# Side-chain changes in a nanobody modelled against a FecR C-terminal domain

The surface covered by the nanobody comprised a helical face, an adjacent strand and nearby loops of a FecR C-terminal domain-containing protein from Bacteroidota. All structures and binding effects described here were computed, and none is an experimental finding.

Target sequence: MPEPMALPTGQPQTLVFDHTPVVAVFKKLEAAYGIVINYDVDLLTGCELTAEFGSESLFEKLDLICRATESHYEVIDAQIVIYSKGCR

Starting nanobody sequence: QVQLQESGGGLVQAGGSLRLSCAASGSILSDASAGWYRQAPGKQREFVAISYGSMRVYAGSVKGRFTISRDNAKNTVYLQMNSLEPEDTAVYYCNVGRGSKDYWGQGTQVTVSA

In silico complex, binder last:
């Protein structure tokens, strides 16, 4: 029985999203990279993205997501903290 | 100093197509994000599309109709806009981001008539 949500060992971390809420995008990144991402859910509610991410680093992916959502991130205490104006 | 020049805007009937171009001075598009934002009268600027390396991100409202591409040899980023609707009427701005610096063009007007 295949395990859901597991990434194949040794494959590029390609992630594809279609009309996906940004919060769900962050949750997938947390699972894929074993990290913690903190954000204000109320500000990001309603933000959706369609995206293809390839073998670029986690931080390159975060930078692009943040540019698309008028946000930025900082690394604080080994966690990613997202600061956003919100969508719209 | 980097300069961005948009072109390709204009008036088009609903259902039509336009291709926007953004020519950047120098070789800045190498290792830079490049994308498009738009602002309709009386509204806040909104994200349209952005690319970096092999990655592409689109706003949900334009997915399937708009395609972003770039030609690094010509230092130019493009936005192919198909199936245009009156709601796409806006000034379209090119944005290039490298490190902590953002660069913006002056904008090109796109008007879609019913």

Numbering is sequential along each chain and follows no antibody scheme. On the target, the helical face carried E60, L64, R67 and A68, the strand ran from T50 to F53, and E56 lay in the loop between them. The binder met this surface mainly through CDR2, helped by framework residues and CDR3. Each round modified the best design so far and was compared with it. All changes refer to binder residues.

## Round 1: M55→V/R98→Y

The binder bearing M55→V/R98→Y was predicted to engage the target far less tightly than the starting design and was dropped. M55 in CDR2 had lain against target F53, E56, E60, K61 and L64, whereas R98 in CDR3 had no stable partner. The variant could not be placed reliably. Valine may have been too short to span methionine's site, although the two changes were not separated.

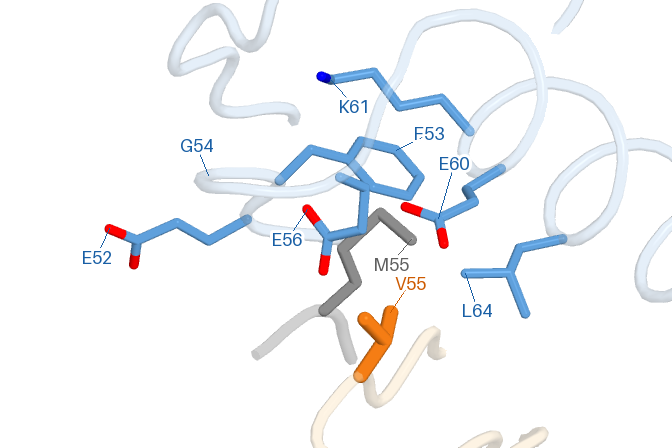
M55→V near target F53, E56, E60, K61 and L64, with the old side chain gray, the new one orange and target residues blue. Each close-up shows one of several predicted models, with close polar atoms joined by dashes; a bond that most other predictions lack is treated as absent in the text.

## Round 2: S33→G/I50→K/G53→R/R56→H

Following S33→G/I50→K/G53→R/R56→H, predicted binding fell sharply, and the starting design was retained. Again, no dependable pose emerged. Binder S33 (CDR1) and G53 (CDR2) had only grazed the target, and R56 had bonded to target E52 through the backbone. I50 had rested on target L64 and R67, so lysine there plausibly put a positive charge beside a hydrophobic residue and a like charge.

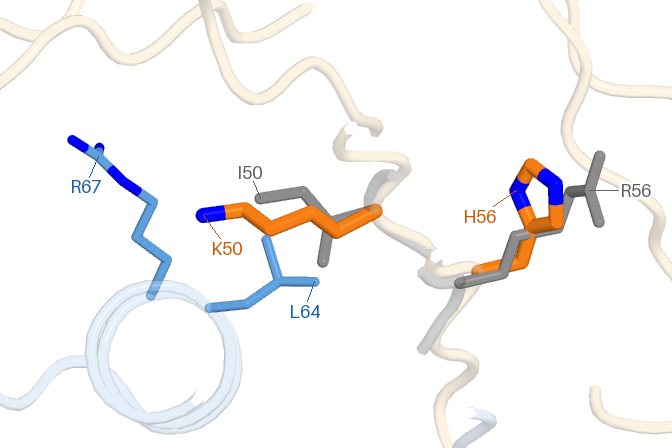
I50→K and R56→H laid onto the earlier pose, with target L64 and R67.

## Round 3: R98→K/D102→P

R98→K/D102→P had essentially no effect on predicted binding and was not carried forward. Neither arginine nor lysine at binder position 98 held a lasting contact. Proline removed the salt bridge from D102 in CDR3 to target R67, which suggested that this ion pair contributed little.

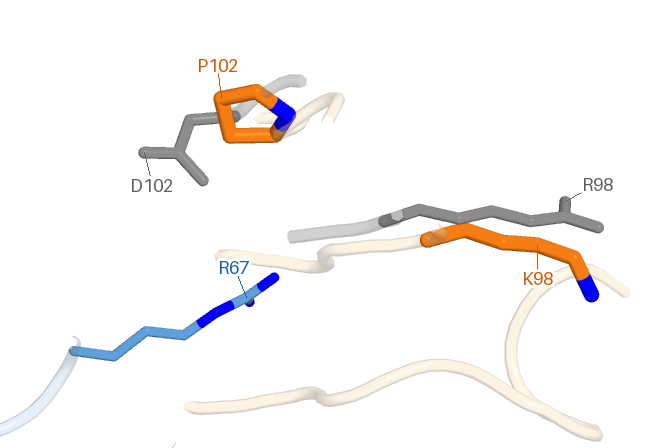
D102→P and R98→K, with target R67.

## Round 4: S33→I/S51→T/Y52→K/G53→Y

All told, the S33→I/S51→T/Y52→K/G53→Y variant bound more strongly in the model and became the best design so far. I33 lay against target D63, L64 and R67, where serine had scarcely reached. In CDR2, K52 replaced tyrosine's hydrogen bond and packing with a salt bridge to target E60, while the new Y53 covered target E56 and E60. T51 remained marginal.

Binder I50 also reached target A68, and N95 gained a hydrogen bond to target R67 as framework Y37 lost one. Greater surface coverage and charge pairing probably helped, but no single change could be credited.

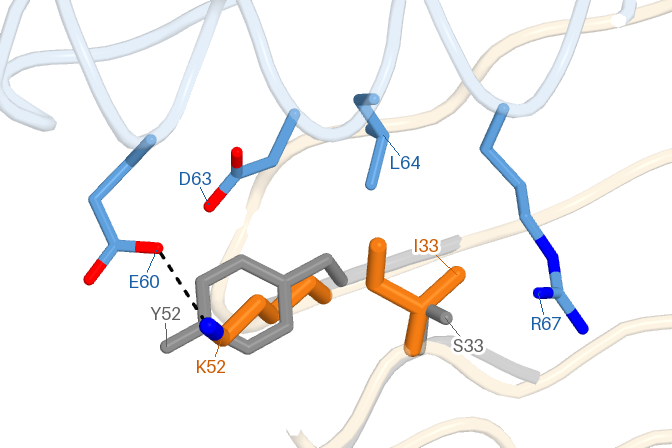
Y52→K and S33→I, with target E60, D63, L64 and R67.

## Round 5: A32→L/T51→S/Y53→L/S100→G

The A32→L/T51→S/Y53→L/S100→G variant was predicted to be a weaker binder than the round 4 design and was set aside. Binder positions 32, 51 and 100 had little or no contact before or after. L53 kept target E56 but lost E60, the binder's K52 salt bridge disappeared, and framework K63 left target T50. The tyrosine ring may have helped hold lysine against the acidic patch.

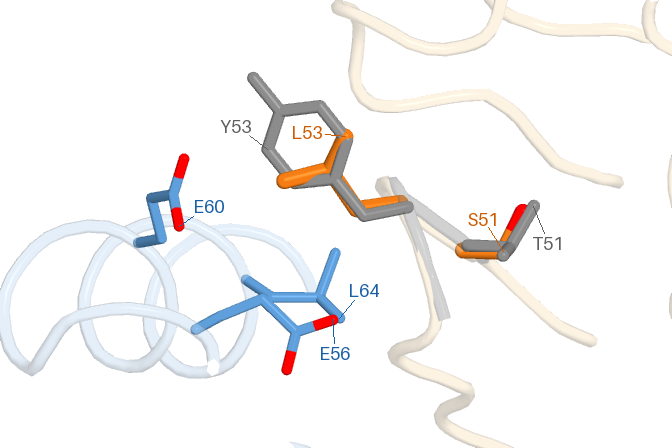
Y53→L and T51→S, with target E56, E60 and L64.

## Round 6: N95→Y/D102→W

Following N95→Y/D102→W, computed binding was greatly reduced, and the round 4 design stood. Both CDR3 residues had made polar bonds to target R67. Y95 found no stable partner, and W102 merely lay against the arginine. Binder I33 lost target D63 and I50 lost target A68, suggesting that the bulky rings disturbed the fit along the helix.

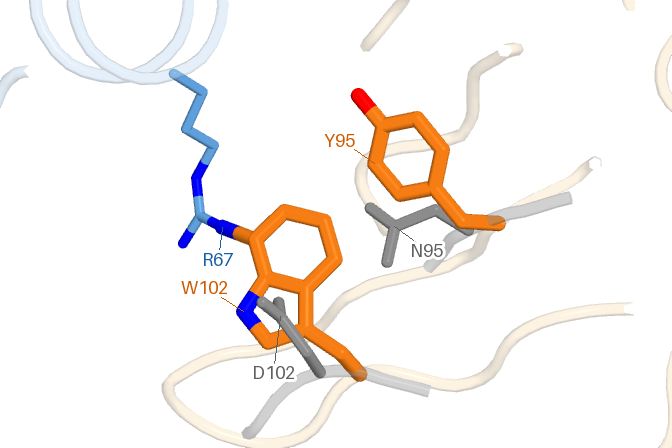
D102→W and N95→Y, with target R67.

## Round 7: I50→R/D102→N

The binder bearing I50→R/D102→N engaged the target far less tightly in the prediction and was discarded. Its pose differed: R50 left target L64, R67 and A68 to contact I76 and form a salt bridge with E74, and N102 had no regular contact. As in round 2, a positive charge appeared ill suited to the original site, and a new ion pair elsewhere did not compensate.

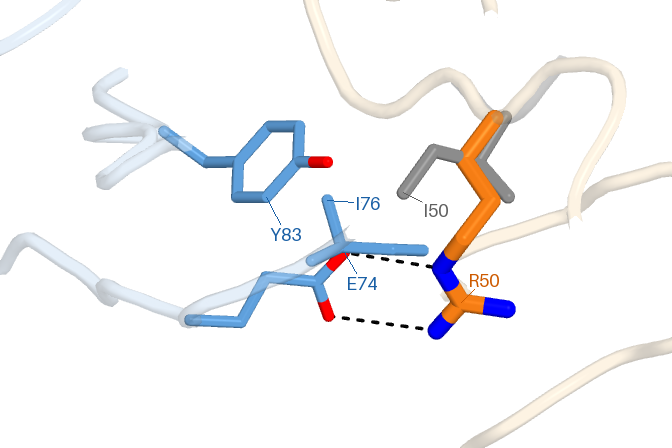
I50→R with the old binder laid onto the new pose, near target E74, I76 and Y83.

## Round 8: R56→K/V57→I

Following R56→K/V57→I, the binder was expected to bind more tightly, and both CDR2 changes were kept. K56 preserved the backbone hydrogen bond to target E52, which needs no particular side chain. I57 retained valine's contacts with target L49, A51, F53 and L64 and added I65 and A68. Its extra carbon likely filled this hydrophobic pocket between strand and helix more fully, although binder I33 lost target D63.

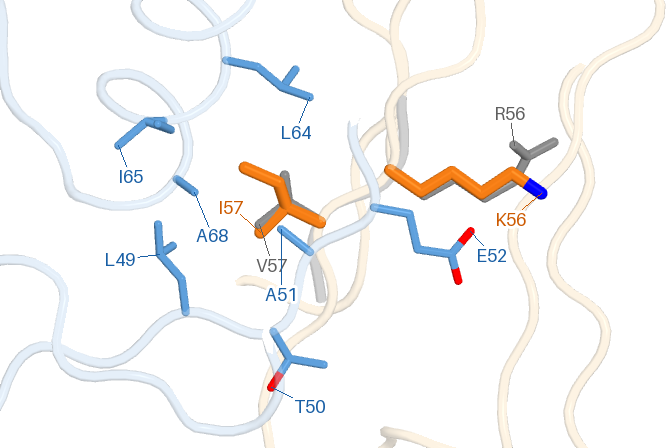
V57→I and R56→K, with target L49, T50, A51, E52, L64, I65 and A68.

## Round 9: I50→W/N95→A

I50→W/N95→A greatly weakened predicted binding relative to the round 8 design and was not adopted. Tryptophan touched the same target residues as isoleucine (L64, R67 and A68), but binder I57 lost target F53. Alanine could not make the N95 hydrogen bond to target R67. Either crowding by the large ring or the missing bond could have been responsible.

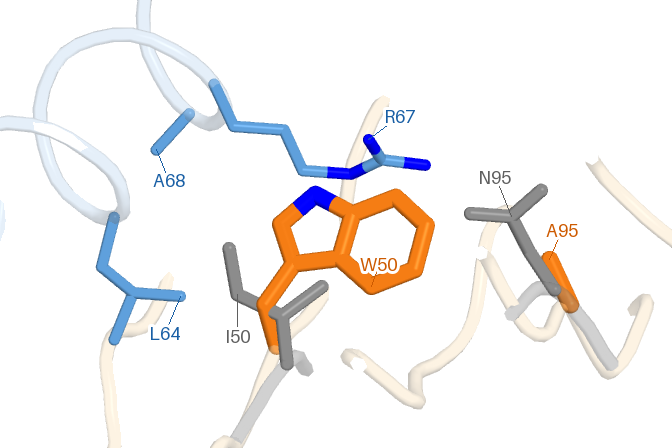
I50→W and N95→A, with target L64, R67 and A68.

## Round 10: V96→Y/D102→A

All told, the V96→Y/D102→A variant bound about the same in the model, so the round 8 design remained. Binder V96 in CDR3 had only brushed target R67, and tyrosine made no lasting contact. Alanine removed the D102 salt bridge, which again seemed dispensable.

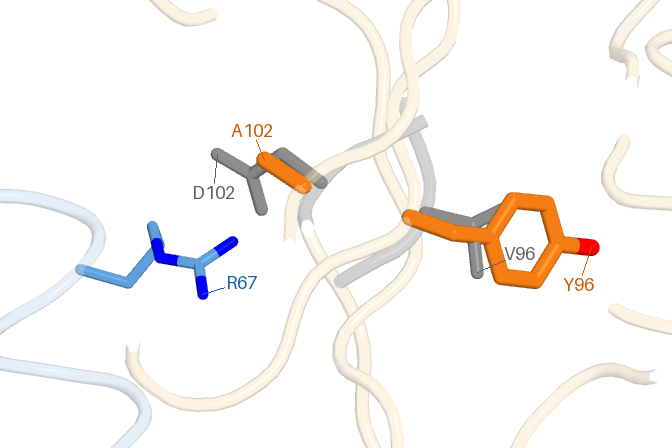
D102→A and V96→Y, with target R67.

## Round 11: Y53→Q/I57→M

The Y53→Q/I57→M variant was computed to be a weaker binder than the best design so far and was dropped. Q53 stayed on target E56 and hydrogen-bonded to E60, but binder K52 lost its salt bridge, as in round 5. M57 reached the same pocket residues as isoleucine, so any cost there, perhaps from greater flexibility, was not evident in the contacts.

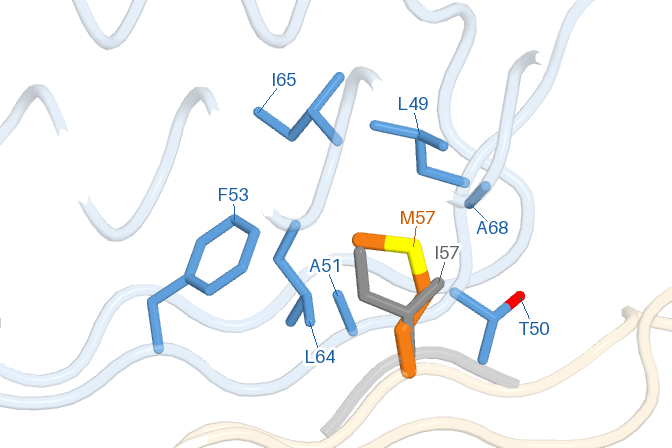
I57→M, with target L49, T50, A51, F53, L64, I65 and A68.

## Round 12: I50→L/Y53→L

Following I50→L/Y53→L, predicted binding was reduced, and neither change was kept. Both leucines retained their predecessors' partners, but the surroundings shifted. Binder K52 switched its salt bridge from target E60 to D63, and I57 lost target F53. New contacts from binder I33 to target D63 and binder K63 to target H19 did not offset this. Side-chain shape thus seemed to matter beyond hydrophobicity.

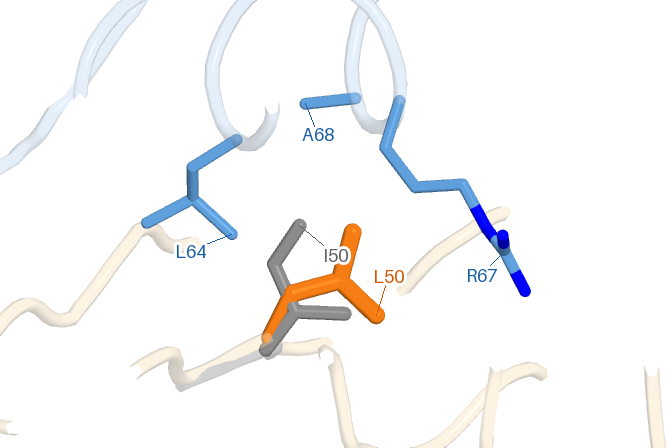
I50→L, with target L64, R67 and A68.

## Round 13: I57→L/D102→N

The binder bearing I57→L/D102→N was modelled as engaging the target less tightly than the round 8 design, which was retained. L57 touched the same pocket residues, and N102 exchanged the salt bridge to target R67 for a hydrogen bond. Binder Y58 and K63 even gained contacts with target T50 and H19, respectively. The contacts did not explain the decline, though the tolerance seen at position 102 pointed toward leucine's different branching.

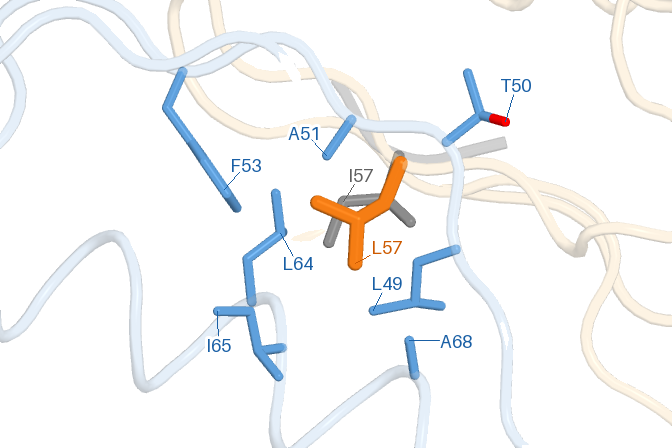
I57→L, with target L49, T50, A51, F53, L64, I65 and A68.

## Round 14: T51→A/D102→Q

Following T51→A/D102→Q, the binder was expected to bind about as tightly as the best design so far, and it did not replace that design. Binder position 51 still only skimmed target L64. Q102 hydrogen-bonded to target R67 in place of the salt bridge, further evidence that a charge was optional there.

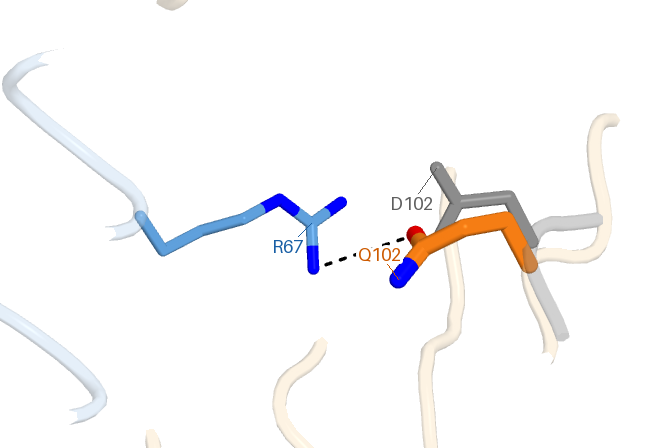
D102→Q, with target R67.

## Round 15: I50→Y/T51→I

I50→Y/T51→I severely weakened computed binding and was not carried forward. Y50 kept target L64 and R67 and added a hydrogen bond to the latter, but lost A68. I51 gave up threonine's faint contact. Although binder I33 gained target D63 and K63 gained target H19, I57 again lost target F53. An aromatic ring at position 50 may have kept CDR2 from seating fully.

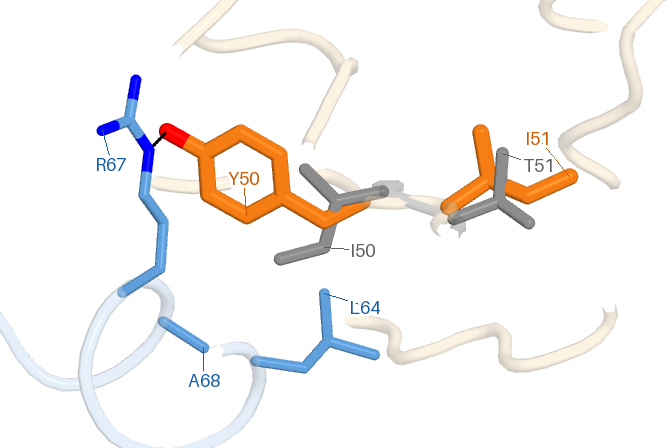
I50→Y and T51→I, with target L64, R67 and A68.

## Round 16: I28→S/G97→Y

All told, the I28→S/G97→Y variant was predicted to bind more strongly and became the best design so far. Binder position 28 in CDR1 had no stable contact either way. In CDR3, Y97 lay against target R67, which glycine had hardly reached. Aromatic rings pair well with arginine's flat, charged end, making this the likelier source of the gain, though it was not tested alone.

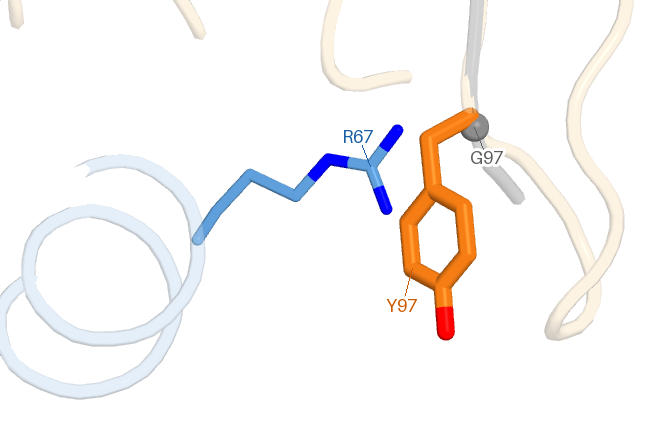
G97→Y, with target R67.

## Round 17: K52→Y/Y53→G/I57→V/Y97→L

The K52→Y/Y53→G/I57→V/Y97→L variant was a weaker predicted binder than the round 16 design and was set aside. Y52 traded the salt bridge to target E60 for a hydrogen bond and packing, G53 only grazed target E56, and V57 lost target F53 and I65. L97 still touched target R67. Binder M55 lost a backbone hydrogen bond to target E56, while I33 gained target D63 and Y37 bonded to target R67. Restoring three starting residues probably undid earlier gains, but individual effects were unresolved.

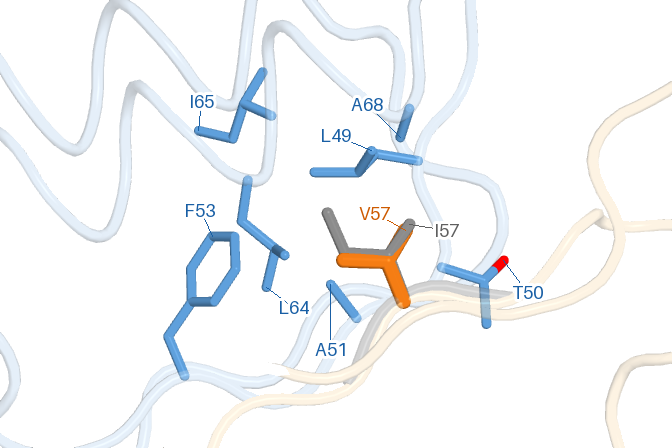
I57→V, with target L49, T50, A51, F53, L64, I65 and A68.

## The resulting design

The round 16 design was the best overall, with a confidently modelled interface and far better predicted binding than the start. It carried I28→S/S33→I/S51→T/Y52→K/G53→Y/R56→K/V57→I/G97→Y.

Final sequence: QVQLQESGGGLVQAGGSLRLSCAASGSSLSDAIAGWYRQAPGKQREFVAITKYSMKIYAGSVKGRFTISRDNAKNTVYLQMNSLEPEDTAVYYCNVYRGSKDYWGQGTQVTVSA

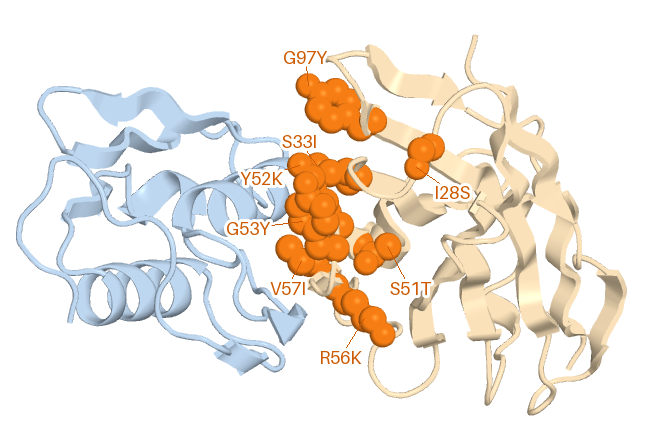
The whole final complex, with the target pale blue, the binder pale orange and side chains that differ from the start as orange spheres.

## What the predictions favor at this surface

The predictions favored closely fitted hydrophobic side chains at the center: binder I57 in the pocket between strand and helix, I50 and I33 on target L64 and R67, and M55 spanning target F53 to L64. Binder K56 and Y58 paired with the target strand through backbone hydrogen bonds.

At the acidic patch of target E56 and E60, the preferred arrangement was binder K52 beside Y53, with S54 supplying hydrogen bonds. Every replacement of Y53 that kept K52 cost the salt bridge to target E60. Target R67 was best served by a small polar residue at binder position 95 and tyrosine at 97, while position 102 tolerated proline, alanine and glutamine.

Because changes were always combined, these assignments remain inferences. The predictions argued against charged or aromatic residues, and even leucine, at binder position 50, against shortening M55, against replacing Y53 or I57, and against bulky rings at 95 and 102 together.